# Side-chain replacements in a minibinder against Csm2

The starting design was a 75-residue helical minibinder, modelled with two helices lying against the CRISPR system Cms protein Csm2 from Bacteroidota.

Target sequence: MEDLDKIHPEQLIKAAEDKGKALSKNLKTNQVRNFFSAVLSIKNKVELMGNDFKFNEIETELILLKPKLAYAAGRQTSVRPFKEFVDEALEALIKAKDKKKALENFFSLVESFVAYHKYHGGN

Starting binder sequence: NSILERIINALNREMKFLMEIVEMLDEELAELQEEDDEDSEEEEDEIFDEIFELNMRTSMLLKLRKIVEKMKEQQ

A model of the two together, with the target as the first chain:
């Protein structure tokens, strides 16, 4: 996944749809929902900060998404491809110059993935 | 303080309260996961459900706050 702060919306949506479709059969919806809830918690904090947004205040929570997924993948091997997808997105987020824009695109990527995972018959 | 400002303050207080509950539930979840007991999976699911509900509620309160903030700007 390339520069997350500069990705075009069409590329973002395509990545989310392709991965959501690819994982729709083996990745259970409760695993997707649990991860989405963790991301939503971070998004809520960012939105509560508003104009006082500081990336360092939520950076630890973003990084902690990685061990949360590792725990889930340890219990269910079907989570591993999803963990790889998220890890790639998180690395792109950490490397991005415009942290706020990259973070907004990360939230959109996850939200779109959840929608397409459900659309393609995720359980 | 105008009535709209008082509503914004009440929304902020409620959202901070909900976020504090989520933090406590996250800690409980982490402790349960450290035990890694086979029976803990159902308890974990219940905690995940509660966290999700609270996060969704907070998200809706944020949308309401945005509406009220726009009303205040238009005064």
């Amino acid at each position: 996944m390339e520069d997350l702060d500069k990705i075009h919306p069409e590329q973002l949506i395509k990545a989310a749809e392709d991965k959501g479709k690819a994982l729709s059969k083996n990745l259970k919806t409760n695993q997707v929902r649990n991860f989405f809830s963790a991301v939503l918690s971070i998004k809520n904090k960012v939105e509560l900060m508003g104009n006082d947004f500081k990336f360092n205040e939520i950076e630890t929570e973003l990084i902690l998404l990685k061990p949360k997924l590792a725990y889930a993948a340890g219990r269910q091997t079907s989570v591993r491809p999803f963990k790889e997808f998220v890890d790639e997105a998180l690395e792109a987020l950490i490397k991005a110059k415009d942290k706020k824009k990259a973070l907004e695109n990360f939230f959109s990527l996850v939200e779109s993935f959840v929608a397409y995972h459900k659309y393609h018959g995720g359980n | 303080n105008s009535i709209l400002e008082r509503i914004i303050n009440a929304l902020n207080r409620e959202m901070k309260f909900l976020m504090e509950i989520v933090e406590m539930l996250d800690e409980e979840l982490a402790e349960l996961q450290e035990e890694d007991d086979e029976d803990s999976e159902e308890e974990e699911d219940e905690i995940f459900d509660e966290i999700f509900e609270l996060n969704m509620r907070t998200s809706m309160l944020l949308k309401l706050r945005k509406i009220v903030e726009k009303m205040k700007e238009q005064q």

Binder helix 2 made most of the contacts, running along the target from R33 to L48. Helix 1 reached the target's N44, K45, L48 and Y71, while acidic binder residues in and just after the connecting loop met its R75. All structures and outcomes described here were computed, not measured. Each step altered the parent sequence, the best design up to that point, and was compared with it.

## Helix 2 and the approach to target Y71

The first step changed D to N at position 36 and F to V at position 52, and the binder's predicted hold loosened. In the loop, neutral N36 gave up the aspartate's salt bridge to target R75 and hydrogen bond to Y71. On helix 2, F52 had rested against target R33, F36 and S37, whereas the smaller valine missed F36. Either loss could have mattered.

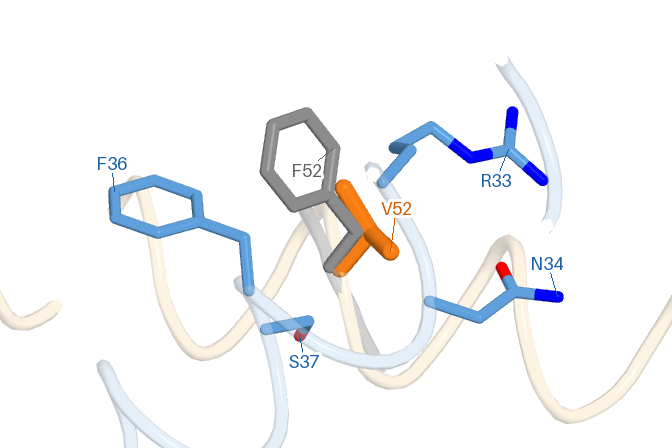
F to V at binder position 52, with the old side chain gray, the new one orange, and target R33, N34, F36 and S37 blue. Here and below, any dashes link polar atoms that lie close in one sampled model; the text counts only contacts that most of the models share.

With Q to V at position 33 and I to N at position 51, predicted affinity was far lower. Position 33, on helix 1, still lay against target Y71, and position 51, on helix 2, still only grazed target S37. The contacts did not explain the decline.

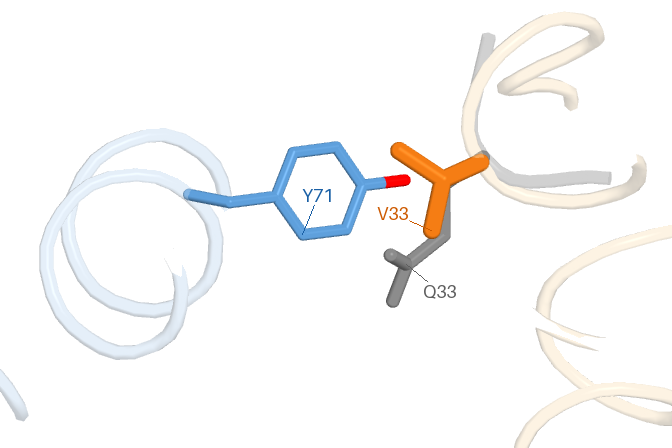
Q to V at binder position 33, beside target Y71.

Replacing F with Q at position 48 and S with A at position 59, both on helix 2, improved modelled binding. Glutamine leaned on target N34 as phenylalanine had, and position 59 remained at the fringe of target L40 and N44. A polar amide may have suited N34, and alanine generally favors helices, but neither replacement was tested alone. This variant became the parent sequence.

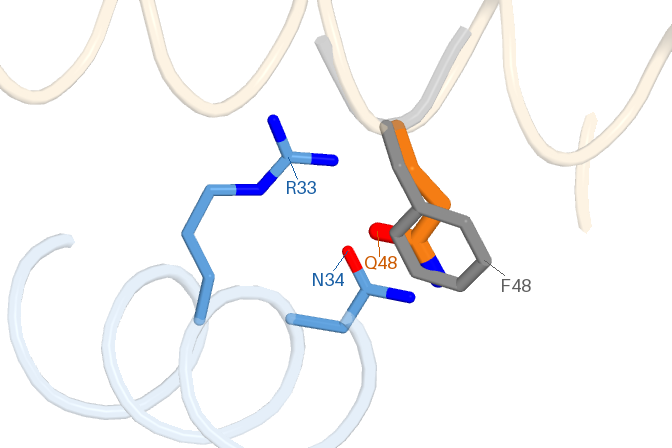
F to Q at binder position 48, with target R33 and N34.

## The surface around target L48

Changing E to R at position 20 and L to N at position 62 was expected to leave affinity intact. Position 20, on helix 1, had no lasting target contact in either form. On helix 2, asparagine largely surrendered the leucine's packing against target N44, E47 and L48. Binder E23 lost its salt bridge to target K45, but binder K66 gained one to E47, perhaps compensating. The parent sequence was retained.

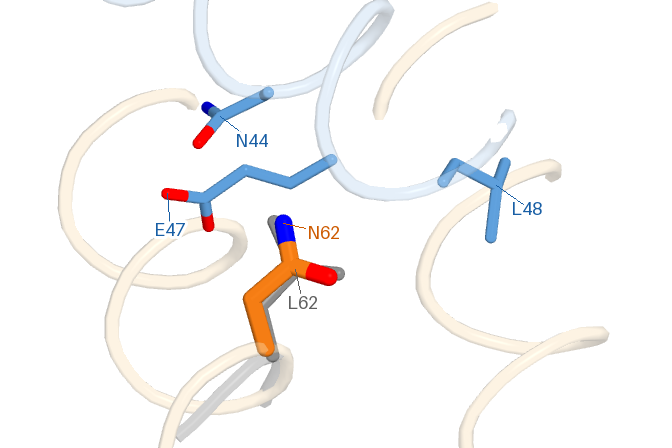
L to N at binder position 62, with target N44, E47 and L48.

With D to Y at position 49 and R to F at position 65, the interface was predicted to bind much as before, and neither was kept. On helix 2, tyrosine exchanged a salt bridge with target R33 for packing, while phenylalanine lost the arginine's contact with target L48 and hydrogen bond to the E47 backbone. Binder D45 and K66 took over the polar roles, suggesting that neighbors could substitute.

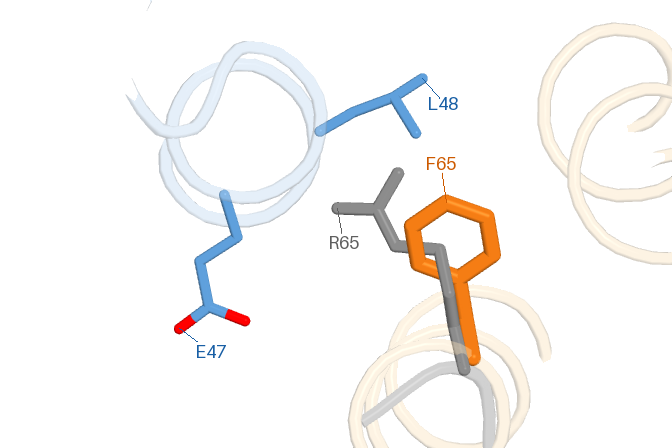
R to F at binder position 65, with target E47 and L48.

The variant with M to Q at position 19 and M to Y at position 56 had an estimated affinity far below that of the parent sequence. On helix 1, M19 had covered target N44, K45 and L48, but glutamine merely brushed K45. On helix 2, tyrosine lost most of the methionine's contact with target L40. The binder's E23 salt bridge also disappeared. Reduced nonpolar packing was a plausible cause.

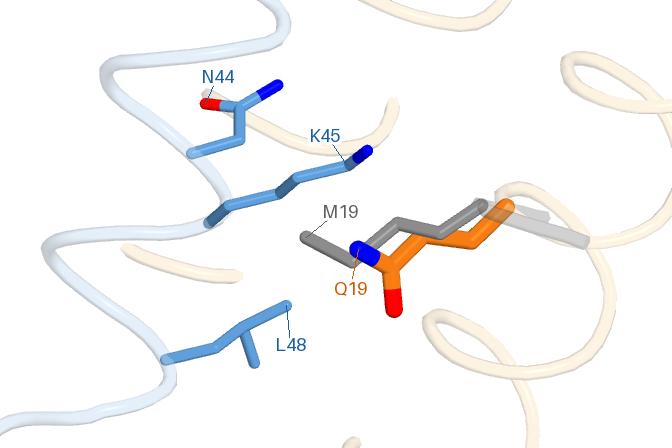
M to Q at binder position 19, with target N44, K45 and L48.

## The flanks of the target's L40 helix

The next step combined M to F at position 15, F to N at position 52 and A to G at position 59, and the modelled hold was far looser. F15, on helix 1, gained packing against target L48. Binder N52 hydrogen-bonded to target N34 and S37 but abandoned R33 and F36, and the flexible glycine may have weakened helix 2. The added contacts apparently could not offset the losses.

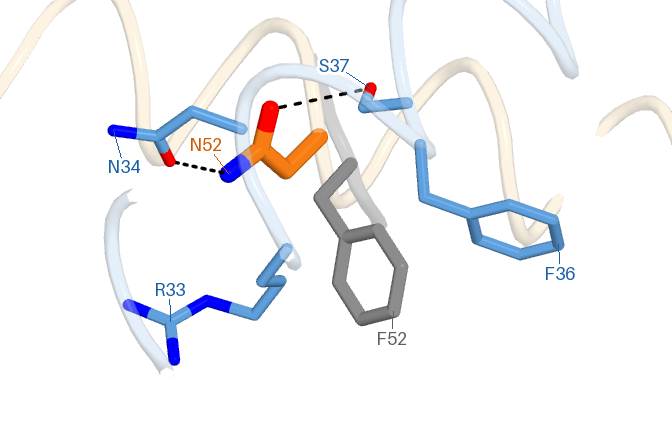
F to N at binder position 52, with target R33, N34, F36 and S37.

For S to A at position 40, E to D at position 41 and A to P at position 59, all on helix 2, computed affinity was lower. Alanine lost a marginal contact with target R75, and the shorter aspartate kept the salt bridge to it without the packing. Proline pressed against target N44 but, lacking a backbone NH, may have distorted the helix. Binder F52 also lost contact with target F36.

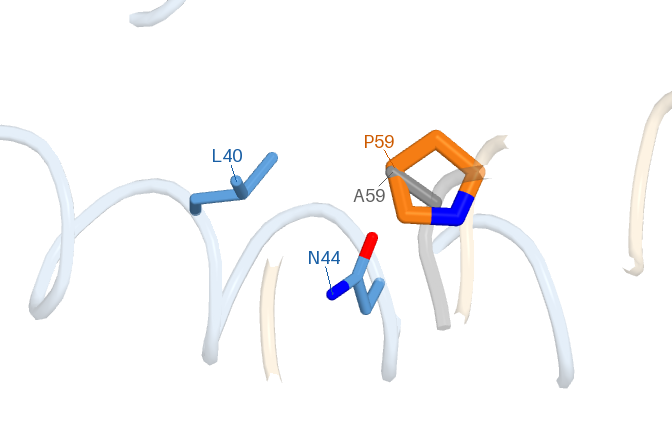
A to P at binder position 59, with target L40 and N44.

Replacing M with I at position 19, E with D at position 23 and E with A at position 46 improved predicted binding. On helix 1, isoleucine packed only against target K45, and aspartate preserved the salt bridge to K45 despite lying near the like-charged target E61. Position 46, on helix 2, stayed clear of the target. Binder M15 replaced K16 against target L48, and binder D26 paired with target K68. These shifts may have helped, though no single replacement could be credited. This variant became the parent sequence.

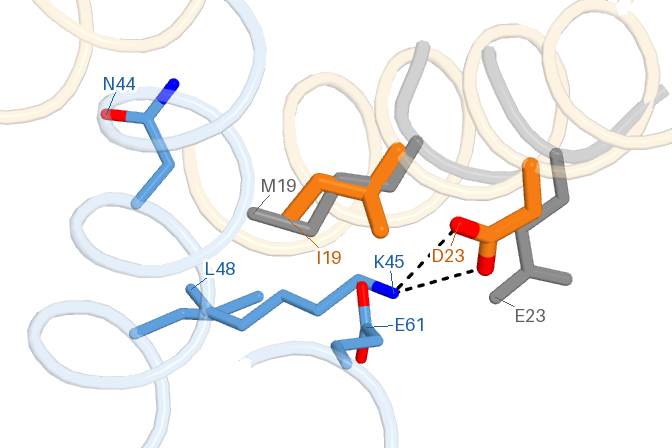
M to I at binder position 19 and E to D at position 23, with target N44, K45, L48 and E61.

Changing N to T at position 12 and E to A at position 42 was expected to make little difference to affinity, and neither was carried forward. Position 12, on helix 1, only skimmed target L48 before and after, and position 42, on helix 2, made no stable target contact. Both appeared peripheral.

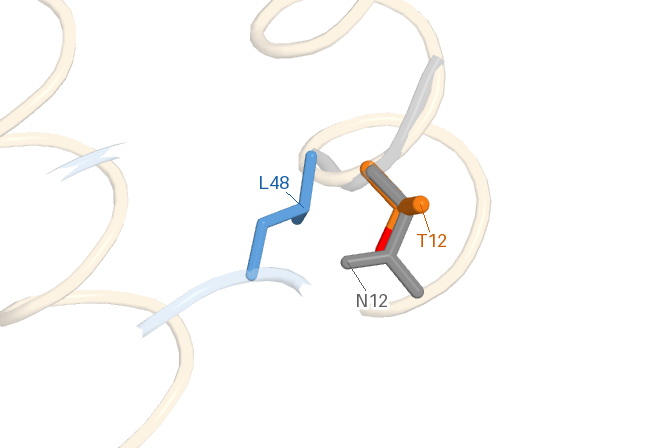
N to T at binder position 12, beside target L48.

## The surface around target S37

With F to H at position 52 and N to L at position 55, the interface was predicted to bind far worse. Histidine retained target R33 and hydrogen-bonded to S37, but lost F36. Further along helix 2, leucine kept the packing on target L40 and S41 and the backbone bond to N44, yet could not reproduce the asparagine's hydrogen bonds to the side chain and backbone of S37. Both losses may have contributed.

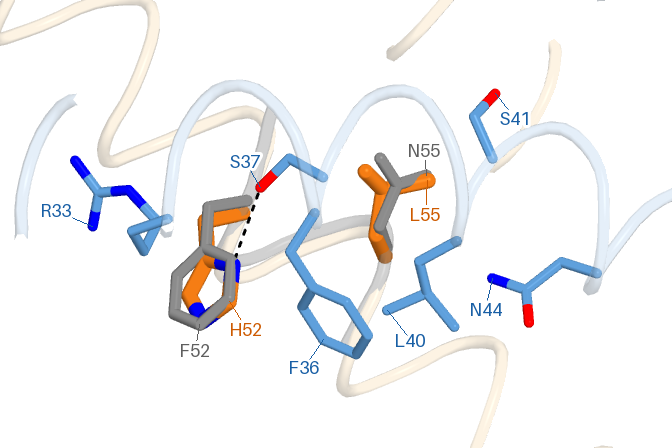
F to H at binder position 52 and N to L at position 55, with target R33, F36, S37, L40, S41 and N44.

For M to K at position 15, Q to N at position 48 and F to I at position 52, estimated affinity fell far below that of the parent sequence. The original side chains had met target L48, N34 and the R33–S37 patch, respectively. The variant could not be placed reliably on the target, so its contacts offered no explanation.

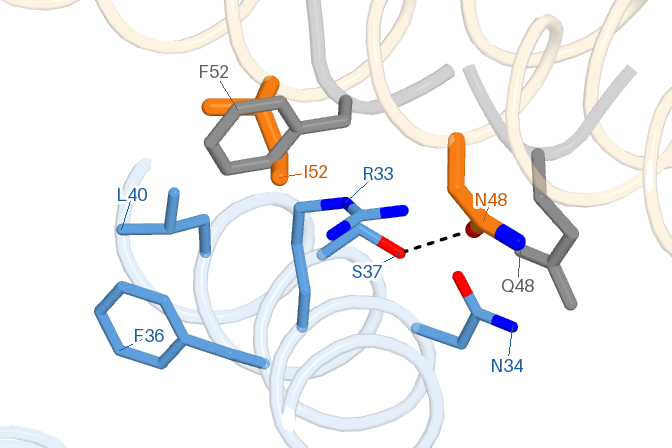
Q to N at binder position 48 and F to I at position 52, with target R33, N34, F36, S37 and L40.

## The binder loop and the helix 2 contact face

The following step made N to S at position 1, D to G at position 37 and L to N at position 62, and the predicted hold was neither tighter nor looser. The binder's N terminus stayed off the target. In the loop, aspartate had scarcely reached target R75, whereas glycine bonded to it through the backbone. Binder N62 traded packing on target N44 for a hydrogen bond to E47, again suggesting that leucine was dispensable. The parent sequence stood.

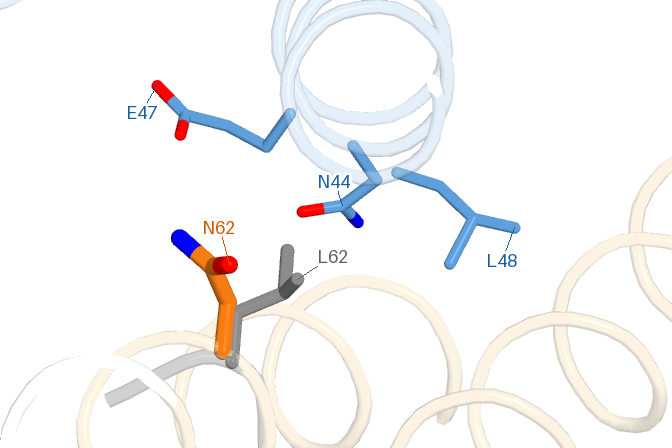
L to N at binder position 62, with target N44, E47 and L48.

With D to G at position 37 and I to M at position 51, computed affinity was similar, and neither was adopted. The glycine's backbone bond to target R75 recurred without evident benefit. Methionine, like isoleucine, hardly contacted target S37. Its tolerance, set against the earlier asparagine variant, hinted that binder position 51 preferred a nonpolar side chain.

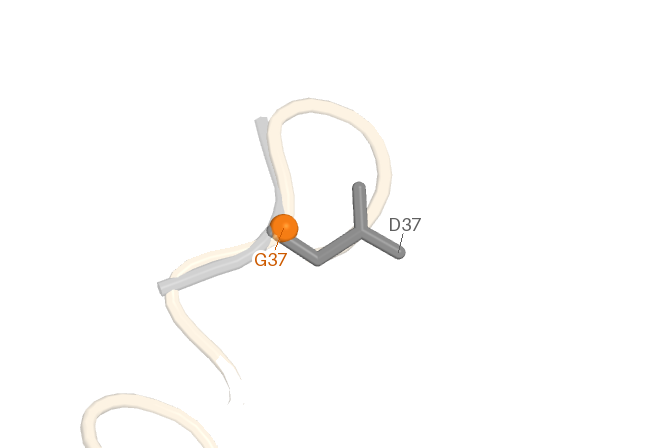
D to G at binder position 37, with no target residue close enough to be drawn.

Replacing D with N at position 26, F with W at position 52 and L with V at position 62 did not move predicted binding, so the parent sequence remained. On helix 1, N26 lost the salt bridge to target K68, while on helix 2 valine retained target E47 but not N44. Tryptophan preserved packing on target R33, F36 and S37, suggesting that another large aromatic side chain could fill the phenylalanine's role.

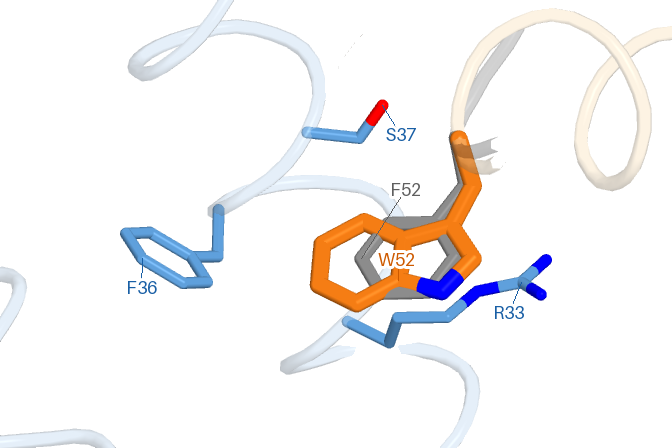
F to W at binder position 52, with target R33, F36 and S37.

Changing E to Q at position 38 and F to D at position 52 was expected to lower affinity sharply. Position 38, on helix 2, had no persistent target contact either way. Aspartate formed a salt bridge with target R33 and a hydrogen bond to S37 but left F36, and binder E44 lost its contacts with target Y71 and R75. Polar bonds again seemed a poor substitute for aromatic packing.

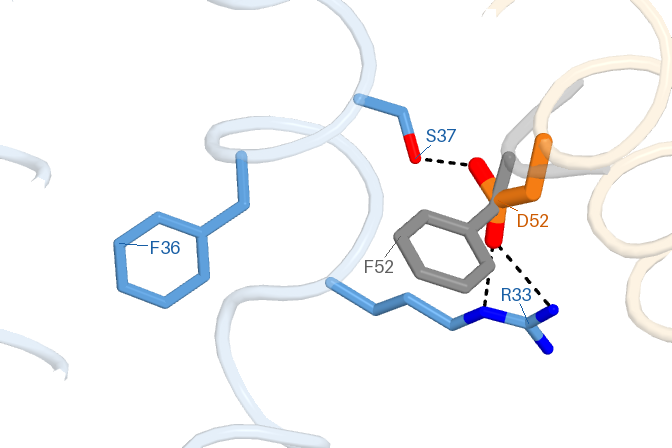
F to D at binder position 52, with target R33, F36 and S37.

## What the target wants from a binder

The best design came from the ninth step. It carried I19, D23, A46, Q48 and A59, had a confidently modelled interface, and was predicted to bind better than the starting design.

Final binder sequence: NSILERIINALNREMKFLIEIVDMLDEELAELQEEDDEDSEEEEDAIQDEIFELNMRTAMLLKLRKIVEKMKEQQ

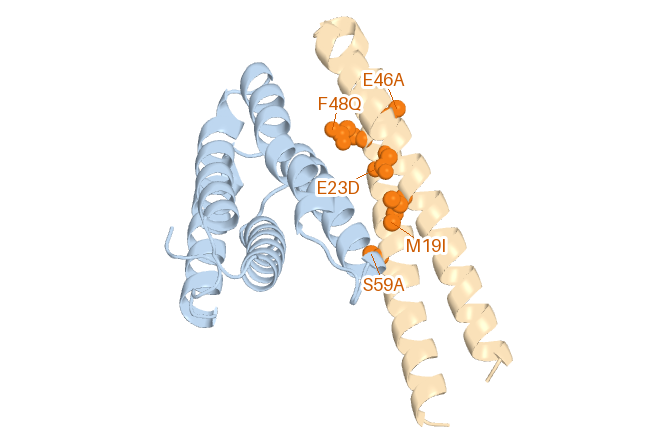
The final complex, with the target pale blue, the binder pale orange and the side chains that differ from the start as orange spheres.

Because replacements came in groups, preferences at individual positions remained inferences. The predictions most consistently favored a large aromatic side chain, F or W, at binder position 52, spanning target R33, F36 and S37. They also favored asparagine at binder position 55 to hydrogen-bond with target S37, methionine at 56 and alanine at 59 beside target L40, glutamine at 48 against target N34, and a nonpolar residue at 19 against target K45. Acidic binder residues at 23, 36 and 44 complemented target K45 and R75, while positions 12, 26, 37, 42, 49, 62 and 65 tolerated the replacements tried.

The predictions argued against smaller or polar side chains at binder position 52, even those adding hydrogen bonds, and against glycine or proline at 59. More tentatively, they disfavored polar replacements at 19 and 51, leucine at 55 and tyrosine at 56.